# Design review: a minibinder against Gar1

The target is Gar1, an H/ACA RNA-protein complex component from Thermoprotei.

Target sequence: MKKLGEIIVKTKDNMLIVKSYVKDPRRLVGAIVYDSSLRRIGRIVDVIGRVDQPHVVVKPENKEILDFVDLGIAYYYIKQKKRSFKRTKRKEKKKRGGKPGGRGRGRRTHRGV

Starting binder sequence: GPPAEDYTLIGAYLDKKNKLVRFIAERKGKKTYIIISVPIEEAKDFAPFYSGSKRYDFLAEIYGPRPEPSEEEMREALRELFRRYPHVEELQ

Co-folded model of the target and the binder:
């Protein structure tokens, strides 16, 4: 298990916000998260915030976990896939054709430029 | 007295069940956090600061080809959030 970051907030919609120690946590989405007592608490479902200080959103496995989880250092574990099952399209991606097309600065004066 | 200059906007995520975008701000130099909840249909005005809570889309907006909002843009957005949604949820 590796250090993920600091659990800073429990939200009203039953999410945990973790201030990330991991510089680029994008690949950690889906990873299992443990609290400072090493109890399994849920999974990373989202990455938010600035690139220089990302945060991750953790969905608890159940609501009861929110009653017991301690704010503090969290850890993560990500299972390795079977090896080698994709060397060429292991991520055939295009960085997300969903680029900001949908968030265009449409008619909003995005920055006044 | 804009509380905005005492805070840093750290991110936002989609609360689909309640149809809200929840903006999270940290008080500078403290471990005090607030949440500003905005109805989804009104959150478009703050689109540069959130991209939805869908894992993939939000990652693309954060790390995509477009630069992050500047600090001034983030401060302006946070000031507007406080003005329009003065009832914030303070968390610890």

All structures and binding outcomes here come from computational prediction, not from measurement.

## 1. Y13→T and E73→K

Binder Y13, on strand 1, hydrogen-bonds to target T11 and D13 and rests against I17 and V57. Binder E73, on helix 3, has no steady partner.

This candidate underperforms the starting design badly in silico and is dropped. It cannot be placed reliably on Gar1. Loss of the tyrosine is the likelier cause, though neither mutation is tested alone.

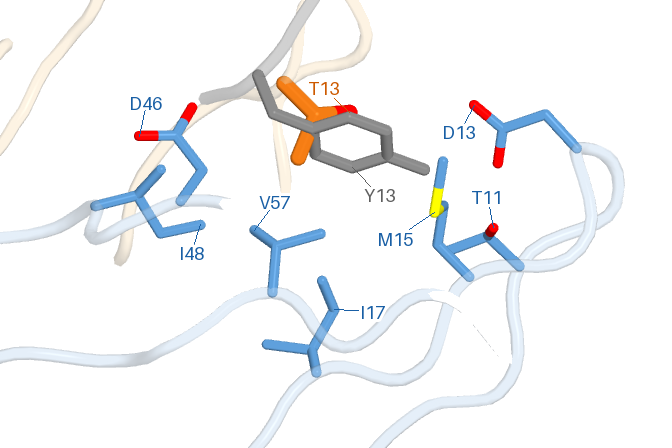
Y13→T near target T11, D13, I17 and V57, with the old side chain gray, the new one orange and target residues blue. Each close-up shows one of several predicted models, with close polar atoms joined by dashes; the description keeps to bonds found in a majority of the models.

## 2. E61→L

On helix 2, binder E61 makes no lasting contact with Gar1.

Predicted binding is about the same, so the starting design stays. The leucine meets target V47, but the binder shifts and loses some packing against target T11 and D13. Gain and loss may cancel.

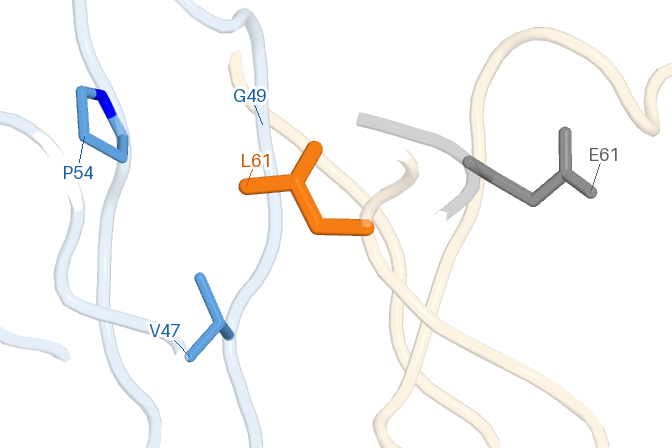
E61→L near target V47, G49 and P54, with the old binder overlaid on the new pose.

## 3. E26→R

Binder E26, on strand 2, only grazes target K19.

The arginine candidate is expected to be a weaker binder and is set aside. No dependable pose emerges to explain this, though repulsion between the new positive charge and the target lysine is plausible.

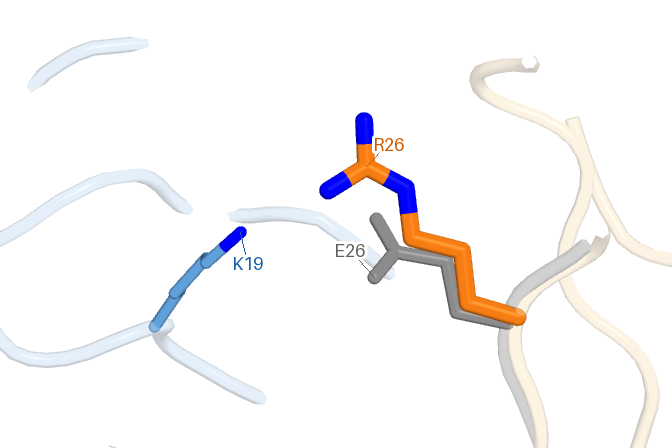
E26→R beside target K19, with the candidate overlaid on the earlier pose.

## 4. K54→H and E73→D

Binder K54, on helix 2, brushes target D46, while binder E73 has no consistent contact.

In silico, the pair makes little difference, and neither is kept. Neither new side chain engages Gar1 steadily, which probably explains the tie. Binder R22 picks up packing against target D13 without evident benefit.

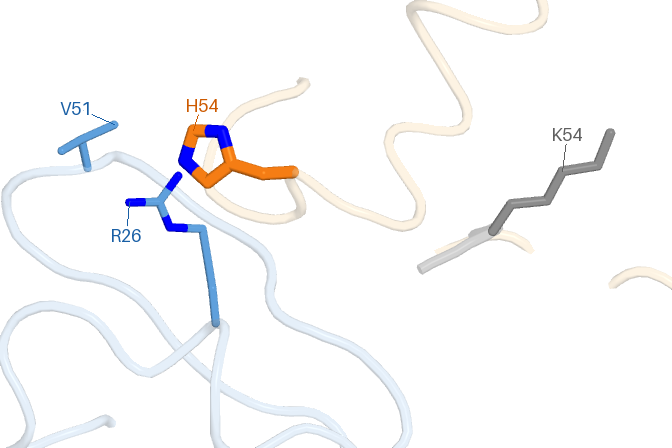
K54→H with target R26 and V51, the old binder overlaid on the new pose.

## 5. K31→R

From a loop, binder K31 forms a salt bridge with target E6.

The candidate is computed to be level with the starting design, which remains the best design so far. Arginine preserves the salt bridge as the pose shifts and binder R22 meets target D13. Either positive side chain appears to serve.

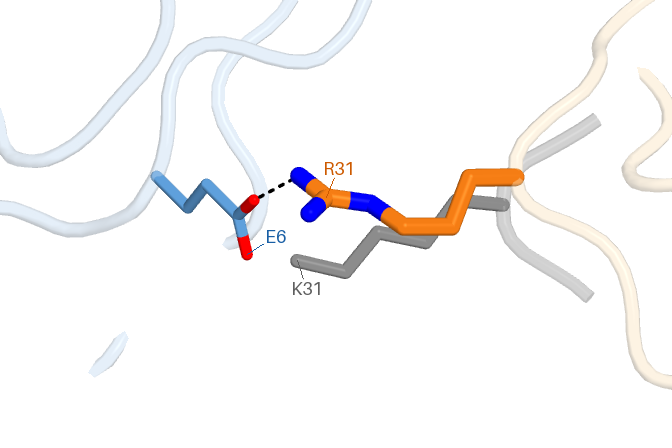
K31→R beside target E6.

## 6. I35→E

Binder I35, on strand 3, lies against target T11.

This candidate outperforms the starting design by a wide margin in silico and becomes the best design so far. The glutamate lies along target K12 and hydrogen-bonds to its backbone. As the pose shifts, binder Y13, R22 and L91 gain packing against target M15, D13 and T11 respectively, while binder Y13 and I24 leave target I17. The likely advantage is that glutamate can accept a hydrogen bond from this target loop, which isoleucine cannot do.

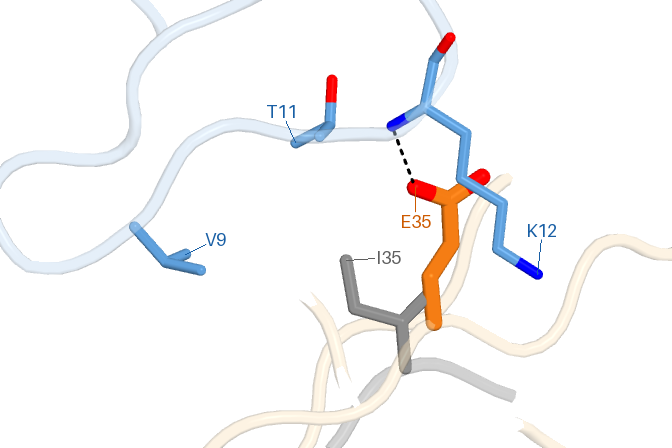
I35→E beside target V9, T11 and K12.

## 7. Y13→V and Y33→V

Binder Y13 now hydrogen-bonds to target T11 and D13 and touches M15 and V57. Binder Y33, on strand 3, covers target I8 and V9.

A much weaker binder is expected, and both tyrosines stay. At position 13, valine hardly reaches Gar1; at 33, it retains only target V9. New links from binder E26 to target K19 and binder Q92 to target K10 do not compensate. Valine is probably too short, but the cost cannot be divided between the sites.

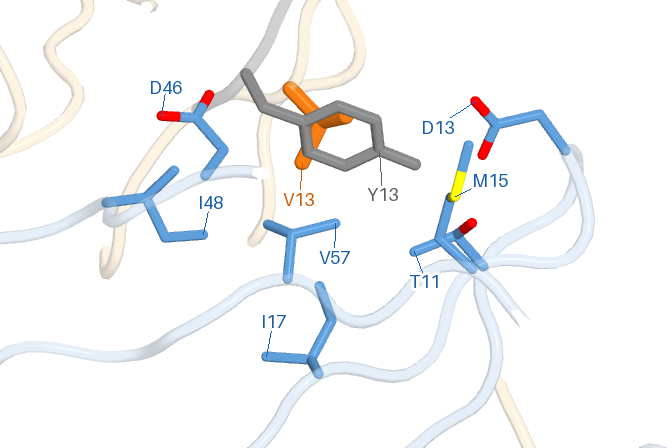
Y13→V among target T11, D13, M15 and V57.

## 8. Y33→F and E35→Q

Both mutations fall on binder strand 3, where Y33 contacts target I8 and V9, and E35 bonds to the target K12 backbone.

The candidate matches the best design so far in silico and is not adopted. Phenylalanine keeps the packing, glutamine keeps the hydrogen bond, and the backbone of binder E90 gains a bond to target K12. This suggests that neither the hydroxyl at 33 nor the charge at 35 is essential.

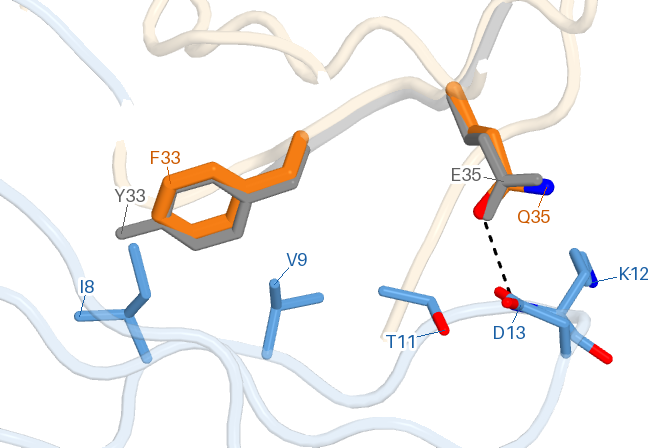
Y33→F and E35→Q with target I8, V9, T11, K12 and D13.

## 9. A12→Y

Binder A12, on strand 1, has only a glancing contact with target I48.

With tyrosine here, the design underperforms heavily in silico, so alanine stays. The ring gets no better hold on target I48. Although binder I24 regains target I17, binder Y13 loses its hydrogen bonds to target T11 and D13 and its contact with M15. The bulky ring seems to unseat its neighbour.

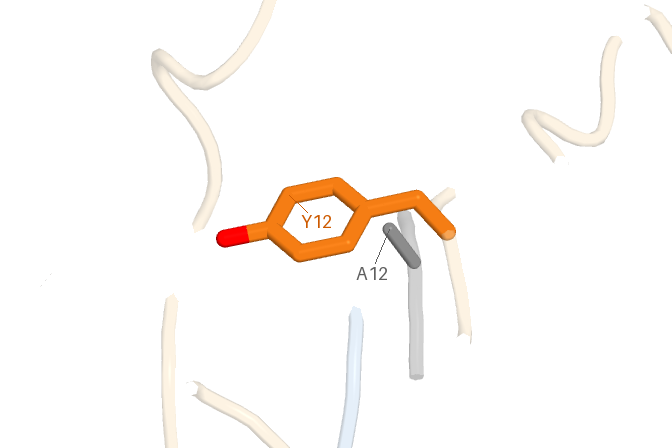
A12→Y, with no target residue near enough to draw.

## 10. Y13→F

This mutation removes just the hydroxyl from binder Y13, which hydrogen-bonds to target T11 and D13.

The result is expected to be a weaker binder and is not kept. Phenylalanine still fits against target T11, D13, M15 and V57, but the hydrogen bonds disappear. Because the packing survives, the hydroxyl itself appears to contribute.

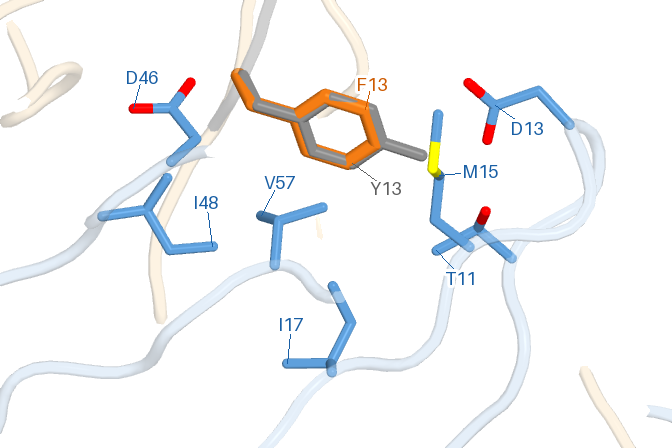
Y13→F among target T11, D13, M15 and V57.

## 11. E68→V

Binder loop residue E68 lies against target R50 and V51, with a salt bridge to the former and a hydrogen bond to the latter's backbone. The like-charged target D52 is nearby.

Valine underperforms by a large margin in silico and is discarded. It keeps only the packing against target V51. Binder I24 gains target I17, but binder Y13 loses target M15 and V57, and binder R22 slips from target D13. Removing a polar anchor may unsettle distant parts of the interface.

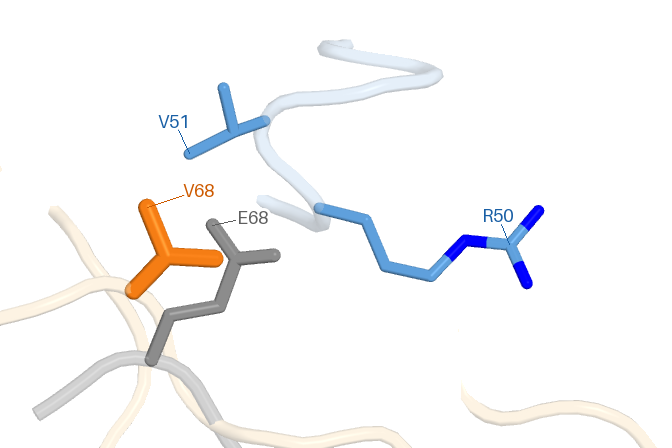
E68→V beside target R50 and V51.

## 12. E68→Q

Here binder E68, which pairs with target R50 and bonds to the V51 backbone, becomes a neutral amide of similar size.

Expected binding is essentially unchanged, and glutamate is retained. In a shifted pose, glutamine preserves the packing and the backbone hydrogen bond without the salt bridge. Set beside valine, this suggests that reach and hydrogen bonding matter more than charge, although reduced repulsion from target D52 could also offset the lost bridge.

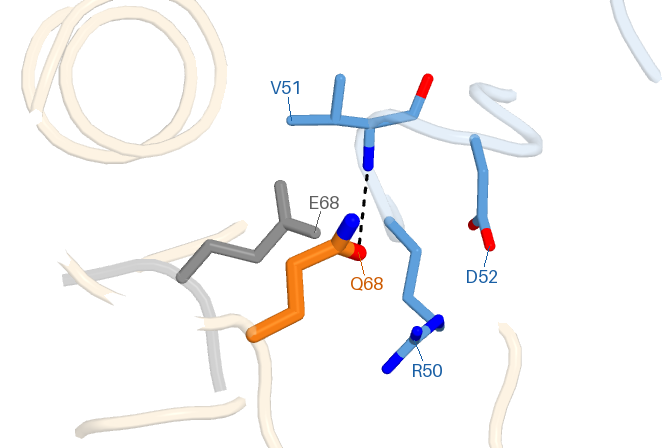
E68→Q beside target R50, V51 and D52.

## 13. S51→P and R55→L

Binder S51, in a loop, hydrogen-bonds to target D46. Binder R55, on helix 2, has no stable contact with Gar1.

Together the mutations outperform the best design so far in silico, and both are carried forward alongside I35→E. The proline settles against target V51, while the leucine only skims D46. Binder Y50 gains a hydrogen bond to target D24 and packing against V47 and P54, and binder E68 gives up its salt bridge. Proline may hold the loop in a shape that seats Y50 better, but neither mutation can be credited alone.

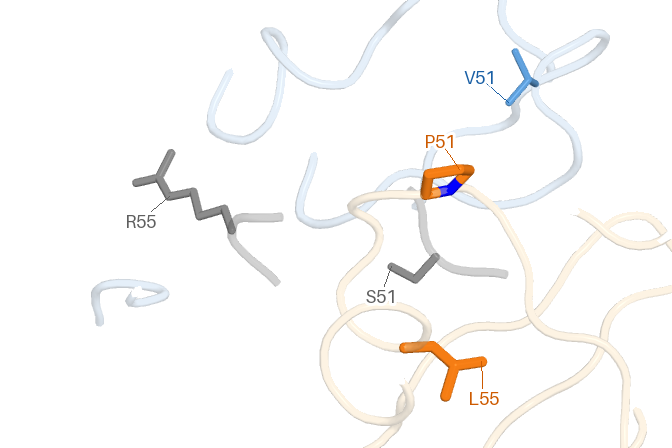
S51→P and R55→L with target V51, the old binder overlaid on the new pose.

## 14. A12→Q

Binder A12 still sits at the fringe of target I48.

Glutamine neither helps nor hurts appreciably in silico and is left out. Its contact is as slight as alanine's. Unlike a rigid tyrosine ring, this flexible chain can presumably move aside without disturbing binder Y13.

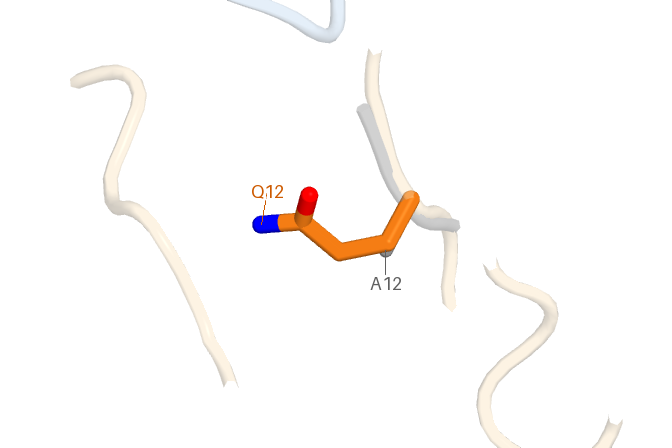
A12→Q, with no target residue within drawing range.

## 15. Y50→I and E71→W

Binder loop residue Y50 spreads over target R26, V47 through V51, and P54. It hydrogen-bonds to target D24 and, backbone to backbone, to G49. Binder E71, on helix 3, scarcely reaches target R50.

The prediction is roughly a tie, leaving the best design so far in place. Isoleucine touches only target G49 and R50, but tryptophan lies against R50, D52 and Q53 and hydrogen-bonds to D52. Binder E68 recovers its salt bridge, while binder L91 loses target T11. The tryptophan may repay what the tyrosine's removal costs, so the tie does not show that Y50 is dispensable.

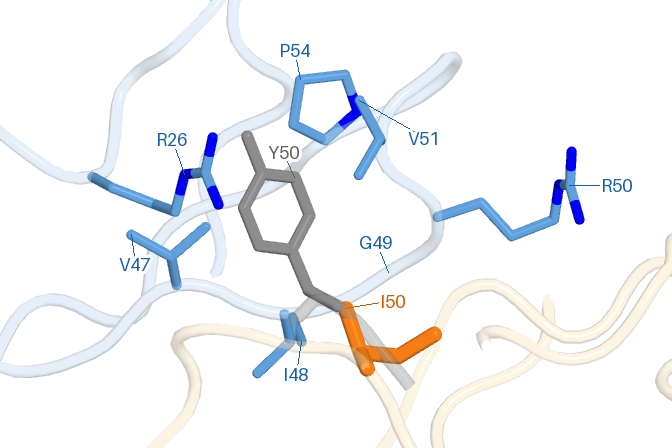
Y50→I with target R26, V47 through V51, and P54.

## 16. E68→W and L91→D

Binder E68 contacts target R50 and V51 and bonds to the V51 backbone. Near the binder's C-terminus, L91 nestles against target V9, T11 and K12.

This candidate is expected to be a far weaker binder and is rejected. Tryptophan keeps the packing but not the hydrogen bond, and aspartate finds no steady partner. Binder Y13 also loses its bond to target T11 and its contacts with M15 and V57, while binder E71 gains a salt bridge to target R50. Either mutation could be responsible, since one removes a polar anchor and the other a hydrophobic contact.

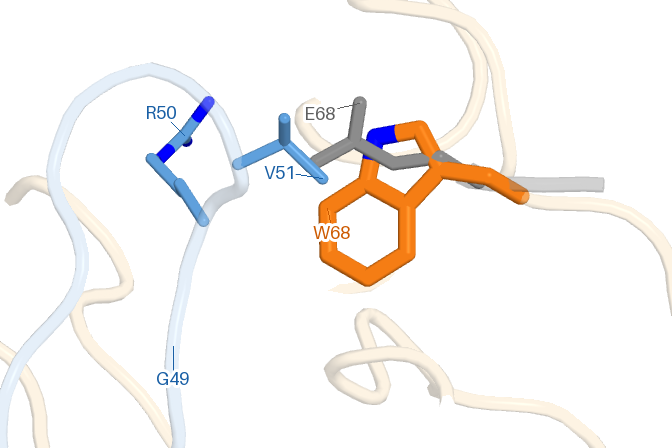
E68→W beside target G49, R50 and V51.

## 17. S53→H and E68→W

Binder loop residue S53 lightly touches target D46 and V47, while binder E68 holds the target V51 backbone.

In silico the pair underperforms the best design so far, and neither is retained. Histidine adds packing against target V47 and I48, and binder E71 again pairs with target R50. However, tryptophan touches only target V51, without the hydrogen bond, and the backbone of binder P69 loses its bond to target R50. The tryptophan is the likelier liability, though it is never tested alone.

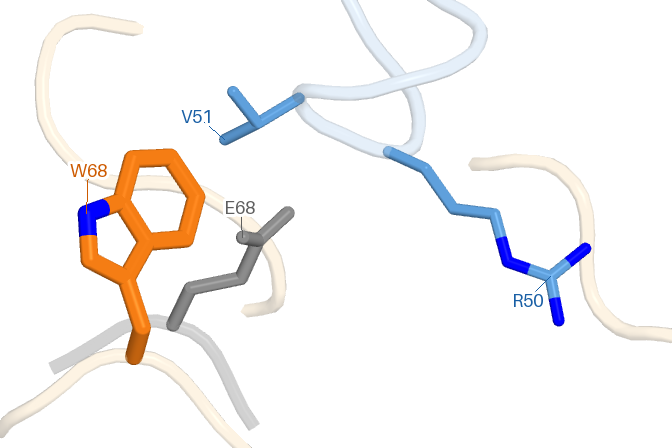
E68→W beside target R50 and V51.

## 18. E35→Y

Binder E35 runs alongside target K12 and hydrogen-bonds to its backbone.

Much weaker binding is predicted, so glutamate stays. Tyrosine contacts target T11 and K12 and bonds to D13, but the K12 backbone bond is gone. Binder Y13, R22 and L91 lose the packing they gained with I35→E, and binder I24 returns to target I17. Across all the residues tried here, the K12 backbone bond best accounts for the favored arrangement.

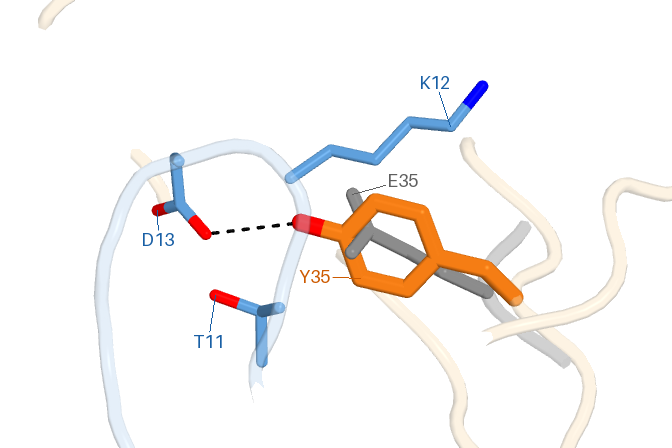
E35→Y beside target T11, K12 and D13.

## The best design and what Gar1 wants

Candidate 13, carrying I35→E, S51→P and R55→L, is the best overall. It far outperforms the starting design in silico, and its interface is predicted with confidence.

Final binder sequence: GPPAEDYTLIGAYLDKKNKLVRFIAERKGKKTYIEISVPIEEAKDFAPFYPGSKLYDFLAEIYGPRPEPSEEEMREALRELFRRYPHVEELQ

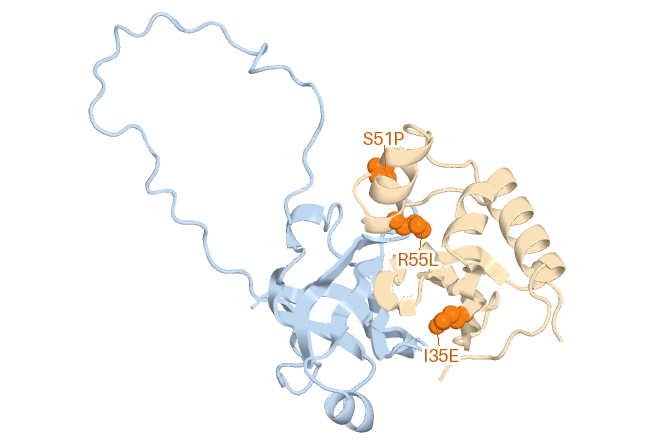
The final complex, with the target pale blue, the binder pale orange and side chains that differ from the start as orange spheres.

The predictions favor hydrogen bonds to the backbone of Gar1's loops, from binder position 35 to target K12 and from binder position 68 to target V51. Glutamate or glutamine suits both, so charge appears secondary. Binder position 13 favors tyrosine, with its ring against target M15 and V57 and its hydroxyl bonded to T11.

Supporting these anchors, the models favor an aromatic residue at binder position 33 over target I8 and V9, and leucine at 91 against target V9, T11 and K12. Binder Y50, accompanied by P51 and L55, covers the target surface around V47 through V51. These preferences are less certain because they rest on paired mutations.

The predictions argue against shortening binder Y13 or removing its hydroxyl, and against tyrosine at binder position 12, arginine at 26, isoleucine or tyrosine at 35, and valine or probably tryptophan at 68. Added contacts tend to bring no predicted gain when they displace an existing anchor.